# Side-chain swaps in a nanobody against a BON domain-containing protein

Target, a BON domain-containing protein: MFNAFANDNDVLNIEGDALTVSNGTTRVTLSGTLELTKDQRGLQAALALKQALDRVVETLQAQAHLPERIKDEPDAKPAVTDNPFN

Starting nanobody, numbered sequentially along the chain: QVQLQESGGGLVQAGGSLKLSCTASGLTVSSVDMGWFRQIARKKREFVASILSVDGSTNYLDSVKGRFIISRDDAKNTLYLQMNSLKPEDTAVYYCAALTSEFGPVYELRRLYWGQGTQVTVSS

Co-folded model of the target and the binder:
Amino acid sequence: MFNAFANDNDVLNIEGDALTVSNGTTRVTLSGTLELTKDQRGLQAALALKQALDRVVETLQAQAHLPERIKDEPDAKPAVTDNPFN
Amino acid sequence: QVQLQESGGGLVQAGGSLKLSCTASGLTVSSVDMGWFRQIARKKREFVASILSVDGSTNYLDSVKGRFIISRDDAKNTLYLQMNSLKPEDTAVYYCAALTSEFGPVYELRRLYWGQGTQVTVSS
Repeated sequence: MFNAFANDNDVLNIEGDALTVSNGTTRVTLSGTLELTKDQRGLQAALALKQALDRVVETLQAQAHLPERIKDEPDAKPAVTDNPFN
Repeated sequence: QVQLQESGGGLVQAGGSLKLSCTASGLTVSSVDMGWFRQIARKKREFVASILSVDGSTNYLDSVKGRFIISRDDAKNTLYLQMNSLKPEDTAVYYCAALTSEFGPVYELRRLYWGQGTQVTVSS
């Protein structure tokens, strides 16, 4: 289960590298191009994406004081685009 | 709940040795990819060494090859980094890391866990 905004480290890949959902404590980034075909595989990909987005929405809606804009600057958190252990 | 706890850091003279330990709970060290990273203040964390769960293969940062040895002890659920022939440029906070994966029919969720770090200081 994707835990939106819970950490800066989790990465959800849907259909390999077609869509990447990168977690962050202040932002979640979706990057790539996902084709959703009209078949069971497309349904499974769509459900995975929906689960992630539902968590994003649920978390944002649960904030008692959601600011109009975040005011943090991008920090130098290491971005791991490749598995660093290979 | 996954937790990684590093120990074994300290102050050592150049040419000396240290052995770092990382004890894990909430995961089994032999079932996930494990590694060591290091960080000097205000710089990105730098890869040091890794050991893969699939075959136990290891990989090292070029500047530590032949001096550092990563290993694990499954009975103690502990990852190690033996650091030999230490140099002042090895001075950093060393972090234990674990990479886990959860698979669904068309997706992979990767999770990266970090310890709190242990300071290694190498004096000349």

All structures and binding effects here are computed estimates that only experiments could confirm.

## 1. p.Gly35Leu/p.Leu99Phe

The nanobody's Gly35, in CDR1, grazes target Phe85, while Leu99, in CDR3, rests against it. Predicted affinity holds about level, and the starting design remains the parent sequence. Both new side chains meet Phe85, and Leu35 also reaches target Pro84. However, nanobody Phe37, Ser50 and Ala97 lose their packing with Phe85, so the added bulk seems merely to trade contacts.

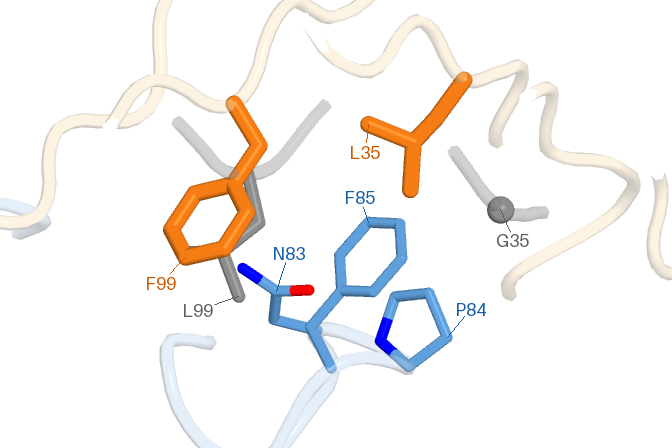
p.Gly35Leu/p.Leu99Phe with target Asn83, Pro84 and Phe85; close-ups show old side chains in gray, new ones in orange and target residues in blue. Here and below, any dashes link polar atoms that lie close in one sampled model; a bond that most other predictions lack is treated as absent in the text.

## 2. p.Glu108Met/p.Arg110Lys

In CDR3, Glu108 and Arg110 form backbone hydrogen bonds with target strand residues Asn13 and Val11, respectively. Predicted affinity falls. The mutant cannot be placed reliably, and since either new residue could in principle make the same backbone bond, the contacts offer no explanation.

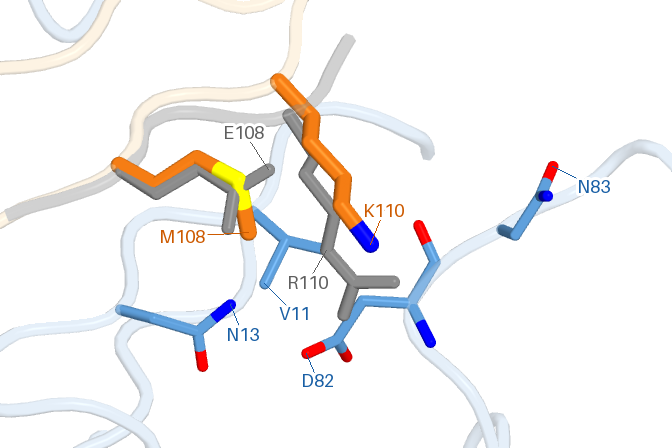
p.Glu108Met/p.Arg110Lys with target Val11, Asn13, Asp82 and Asn83.

## 3. p.Leu109Tyr/p.Arg111Leu

CDR3's Leu109 nestles against target Met1, Phe2 and Leu12. Arg111 hydrogen-bonds to the backbone of target Met1 and forms a salt bridge with target Asp10. Predicted affinity falls sharply, and no dependable binding geometry emerges. Tyrosine may crowd the hydrophobic patch, while leucine cannot supply arginine's charge pairing.

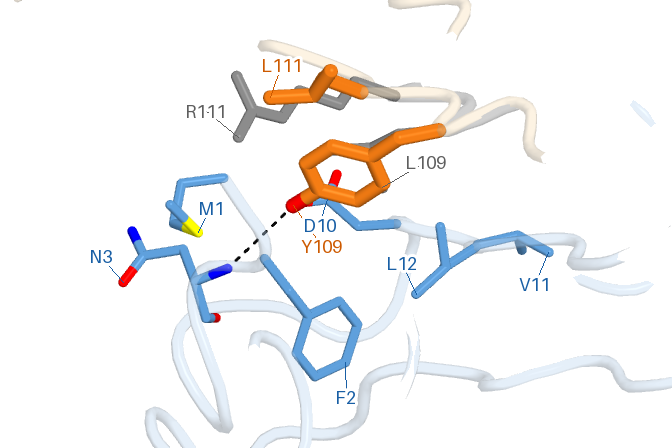
p.Leu109Tyr/p.Arg111Leu with target Met1, Phe2, Asp10 and Leu12.

## 4. p.Leu99Phe/p.Glu108Gly

Leu99 lies against target Phe85, and Glu108 pairs with the backbone of target Asn13. There is a steep fall in predicted affinity, with the complex left uncertain. Because Phe99 was tolerated in mutant 1, suspicion leans toward Gly108, whose flexibility could loosen the strand pairing.

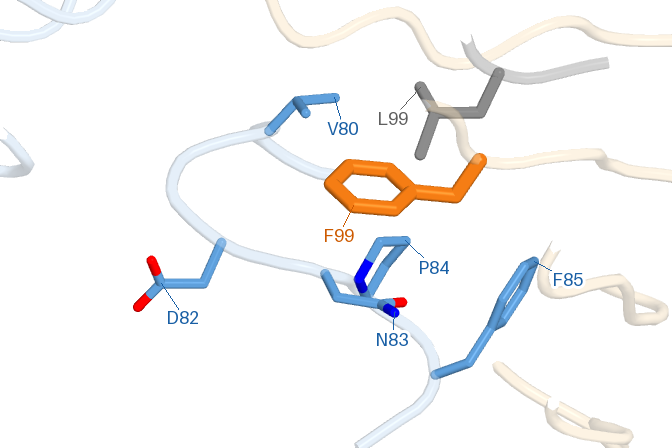
p.Leu99Phe with target Asn83, Pro84 and Phe85.

## 5. p.Ala97Ile/p.Arg111Leu

Ala97, at the base of CDR3, touches target Phe85, while Arg111 engages target Met1 and Asp10. Predicted affinity falls, and the mutant's position is unresolved. Losing the salt bridge is again a plausible cost, although isoleucine could also leave too little room for Phe85.

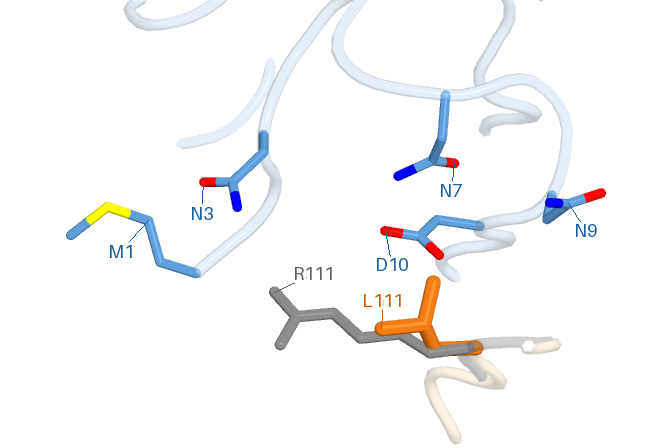
p.Arg111Leu overlaid on the parent's pose, with target Met1, Asn9 and Asp10.

## 6. p.Val106Gly/p.Glu108Ile

CDR3's Val106 bonds backbone to backbone with target Glu15, and also contacts Arg41 and the helical Gln44 and Ala45 of the target. Glu108 pairs with target Asn13. Predicted affinity rises, making this mutant the parent sequence.

Both backbone bonds survive, though valine's packing disappears. Isoleucine, being branched at its beta carbon, favors an extended strand and may steady the pairing, while glycine may ease the adjoining bend. Neither swap can be credited alone.

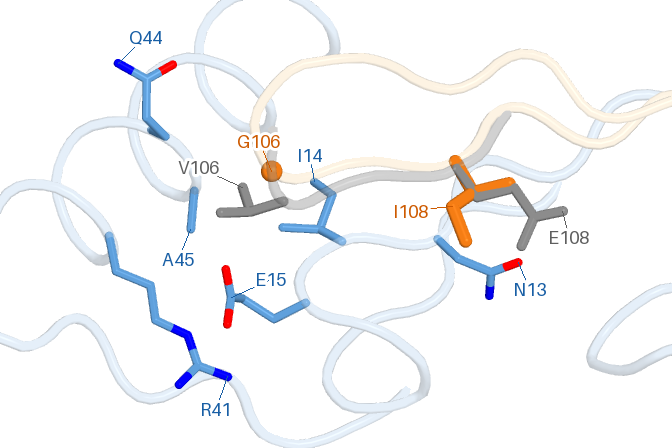
p.Val106Gly/p.Glu108Ile with target Asn13, Glu15, Arg41, Gln44 and Ala45.

## 7. p.Leu109Phe/p.Leu112Asp

Leu109 sits among target Met1, Phe2 and Leu12. Farther along CDR3, Leu112 pairs with the backbone of target Asn9 and touches target Pro84. Predicted affinity falls steeply, leaving no trustworthy model of the complex. A rigid ring may fit poorly at 109, and aspartate puts a charge where leucine offered nonpolar packing.

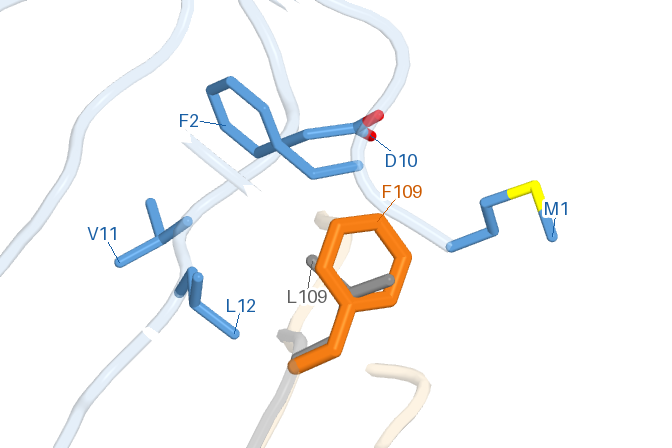
p.Leu109Phe with target Met1, Phe2 and Leu12.

## 8. p.Leu109Pro/p.Arg110Thr

Beside Leu109 and its hydrophobic patch, Arg110 pairs with the backbone of target Val11 and now also hydrogen-bonds to target Asn13. The fall in predicted affinity is large, and the binding mode is unclear. Proline lacks an amide hydrogen and restricts the backbone, so it could distort the paired strand; threonine's share is unknown.

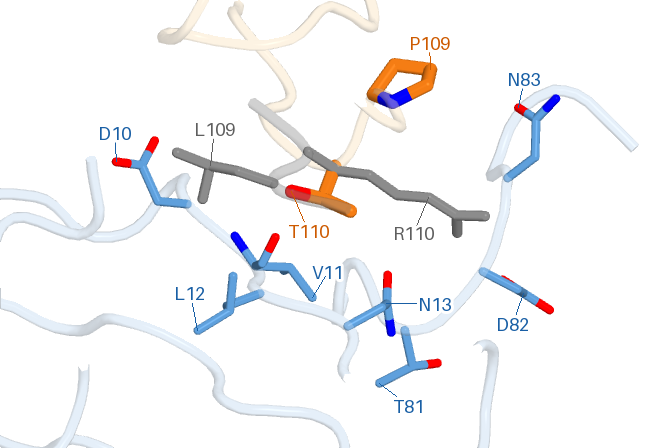
p.Leu109Pro/p.Arg110Thr overlaid on the parent's pose, with target Val11, Leu12 and Asn13.

## 9. p.Asn59Leu/p.Arg110Phe

Asn59, in CDR2, only brushes target Phe85 and Asn86, while Arg110 hydrogen-bonds to target Val11 and Asn13. Predicted affinity rises, and both swaps enter the parent sequence.

Phe110 keeps the backbone bond to Val11 and lays its ring against Asn13, and nanobody Leu112 gains contact with target Phe85. Leu59 finds no consistent partner. Aromatic packing across the paired strands is therefore an attractive explanation, though the swaps are not tested separately.

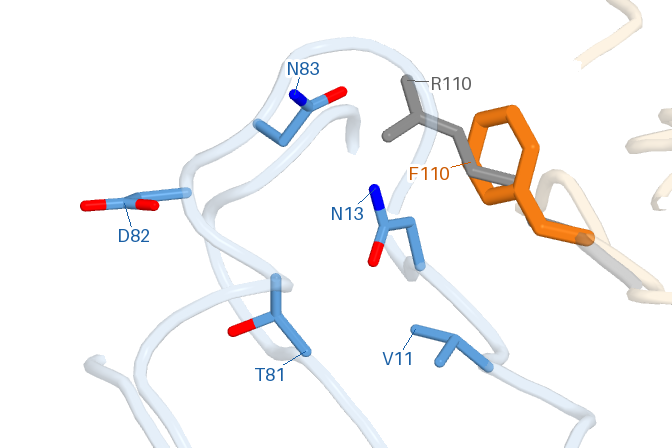
p.Arg110Phe with target Val11, Asn13, Asp82 and Asn83.

## 10. p.Asp33Ala/p.Phe103Tyr

CDR1's Asp33 abuts target Phe85, whereas Phe103, in CDR3, has no lasting contact with the target. Predicted affinity falls, so neither swap is kept. Ala33 still touches Phe85 and Tyr103 still lacks a steady partner, leaving the decline unexplained.

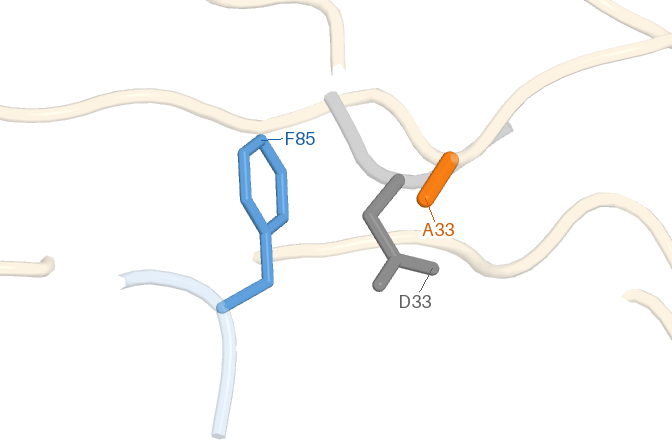
p.Asp33Ala with target Phe85.

## 11. p.Leu109Pro/p.Leu112Met

In the current parent sequence, Leu109 contacts target Met1 and Leu12. Leu112 pairs with target Asn9 and leans on target Phe85. Predicted affinity falls a long way, and the nanobody cannot be positioned with confidence. Methionine is a fairly conservative replacement, so strand distortion by proline, as suspected in mutant 8, is the likelier cause.

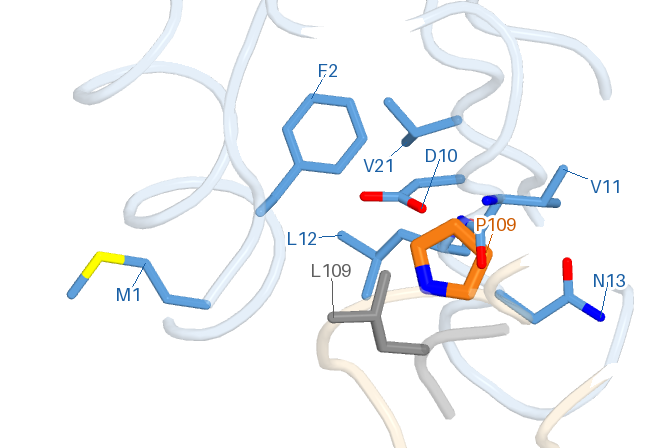
p.Leu109Pro overlaid on the parent's pose, with target Met1, Phe2 and Leu12.

## 12. p.Asp33Ser/p.Tyr107Glu

Asp33 touches target Phe85, and CDR3's Tyr107 covers Leu12 and Ile14 on the target strand together with Ala48 on its helix. Predicted affinity falls markedly. Ser33 still meets Phe85, while Glu107 reaches Leu12 and Ala48 but loses Ile14. Replacing a broad ring with a carboxylate on this nonpolar surface probably carries most of the cost.

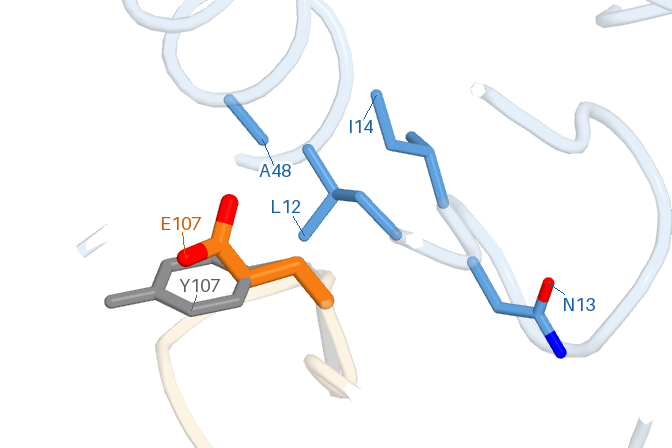
p.Tyr107Glu with target Leu12, Ile14 and Ala48.

## 13. p.Ser50Met/p.Ala97Pro

Ser50, in CDR2, and Ala97 both border target Phe85. Here predicted affinity falls, although both replacements still touch that ring. The contacts do not reveal why; methionine might crowd the site, or proline might strain the base of CDR3.

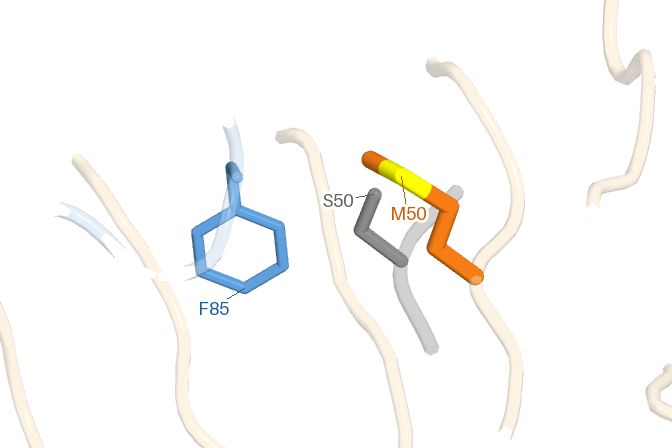
p.Ser50Met with target Phe85.

## 14. p.Ala98Val/p.Leu109Lys

CDR3's Ala98 makes glancing contact with target Phe85, and Leu109 rests on target Met1 and Leu12. A large fall in predicted affinity follows, without a credible bound arrangement. Lysine brings charge to a hydrophobic patch. Together with the ring and proline mutants, this suggests that 109 needs leucine's shape as well as its nonpolar character, though each had an accompanying swap.

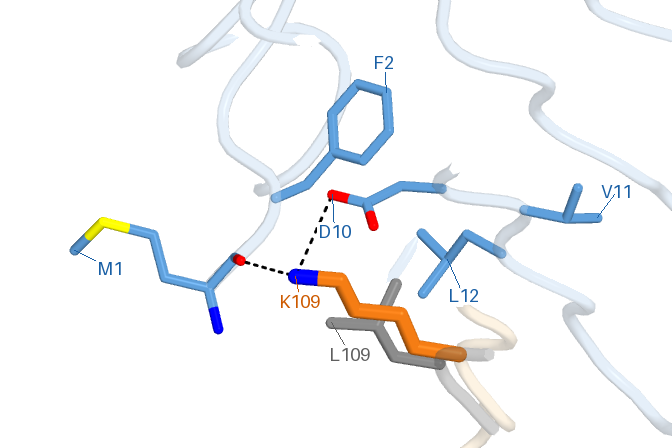
p.Leu109Lys with target Met1, Phe2 and Leu12.

## 15. p.Asp33Ala/p.Met34Tyr

In CDR1, Asp33 lies against target Phe85, which its neighbor Met34 only skims. Predicted affinity rises, and this mutant becomes the parent sequence.

Tyr34 remains marginal to the interface, but Ala33 now contacts target Pro84. Nanobody Ser50 and Leu52 also gain Pro84, and Leu59 reaches target Asn83, suggesting that this end of the target settles differently against CDR1 and CDR2. Ala33 also appeared in mutant 10, where predicted affinity fell, so the gain may depend on Tyr34 or on the combination.

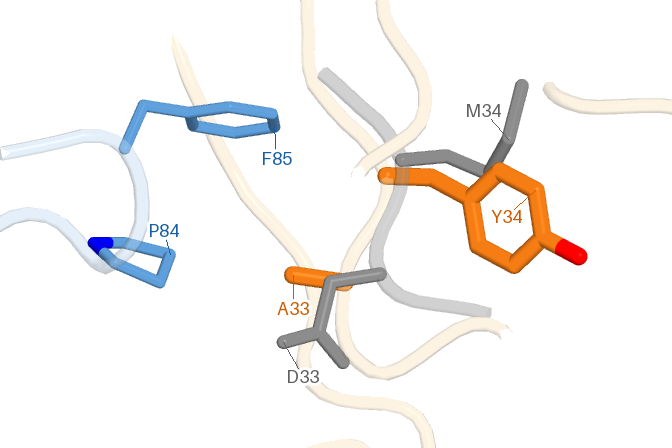
p.Asp33Ala/p.Met34Tyr with target Pro84 and Phe85.

## 16. p.Leu99Asp/p.Gly106Leu

Leu99 presses against target Phe85, and Gly106 pairs with the backbone of target Glu15. Predicted affinity falls sharply, with no convincing placement for the mutant. Aspartate is a poor partner for an aromatic face. Leu106 may contribute too, although valine's earlier fit shows that this position can hold a side chain.

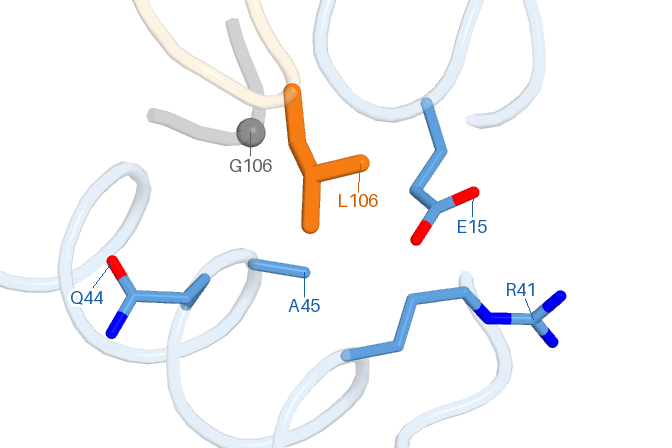
p.Gly106Leu with target Glu15, Arg41, Gln44 and Ala45.

## 17. p.Ile108Val/p.Arg111Tyr

Ile108 pairs with target Asn13, while Arg111 hydrogen-bonds to the backbone of target Met1 and lies against target Asp10. Predicted affinity falls, and the parent sequence stands.

The new residues keep those hydrogen bonds, but Tyr111 loses Asp10. Nanobody Glu102 gains a bond to target Met1, and Leu109 regains target Phe2. Against that, Phe110 loses its packing on Asn13 and Leu112 its backbone bond to target Asn9. The pattern suggests fraying of the strand pairing, perhaps because tyrosine suits the acidic Asp10 less well than arginine does.

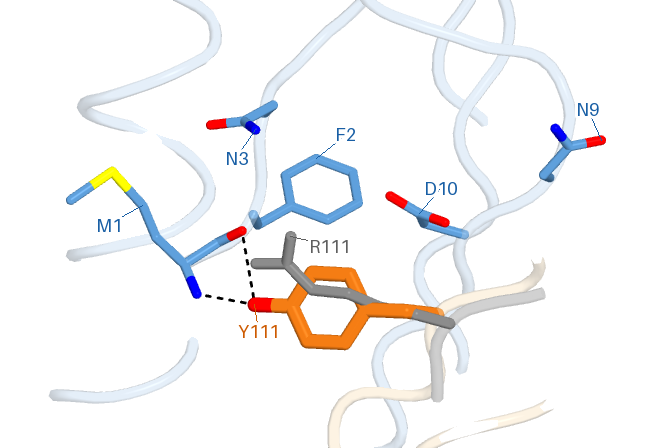
p.Arg111Tyr with target Met1, Phe2, Asn9 and Asp10.

## The resulting design and what the target asks for

The best design is mutant 15, which carries p.Asp33Ala/p.Met34Tyr/p.Asn59Leu/p.Val106Gly/p.Glu108Ile/p.Arg110Phe. Its predicted affinity is far above that of the starting nanobody, and its interface is modelled with moderate confidence.

Final sequence: QVQLQESGGGLVQAGGSLKLSCTASGLTVSSVAYGWFRQIARKKREFVASILSVDGSTLYLDSVKGRFIISRDDAKNTLYLQMNSLKPEDTAVYYCAALTSEFGPGYILFRLYWGQGTQVTVSS

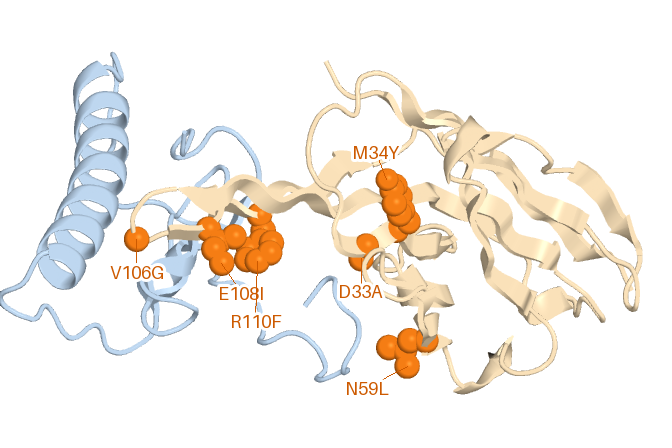
The whole final complex, with the target in pale blue, the nanobody in pale orange and side chains that differ from the start as orange spheres.

The predictions favor a CDR3 that runs alongside the target's strand, with nanobody positions 106, 108, 110 and 112 pairing with the backbone of target Glu15, Asn13, Val11 and Asn9, respectively. Glycine, isoleucine, phenylalanine and leucine make the best set found there. Between them, the favored side chains are an aromatic Tyr107 over target Leu12 and Ala48, an aliphatic Leu109 against target Met1 and Leu12, and a basic Arg111 beside target Asp10.

A second site holds target Asp82 through Phe85. Here the models favor small nanobody residues at 33, 50 and 97, surrounded by the hydrophobic Phe37, Phe47, Leu52, Leu59 and Leu99, with Tyr34 accompanying Ala33.

Because every mutant carries paired swaps, the cautions are inferences. The predictions argue against replacing Leu109 or Arg111, putting acidic side chains at 99, 107 or 112, interrupting the middle of the paired strand with proline or glycine, and expecting extra bulk around target Phe85 to help.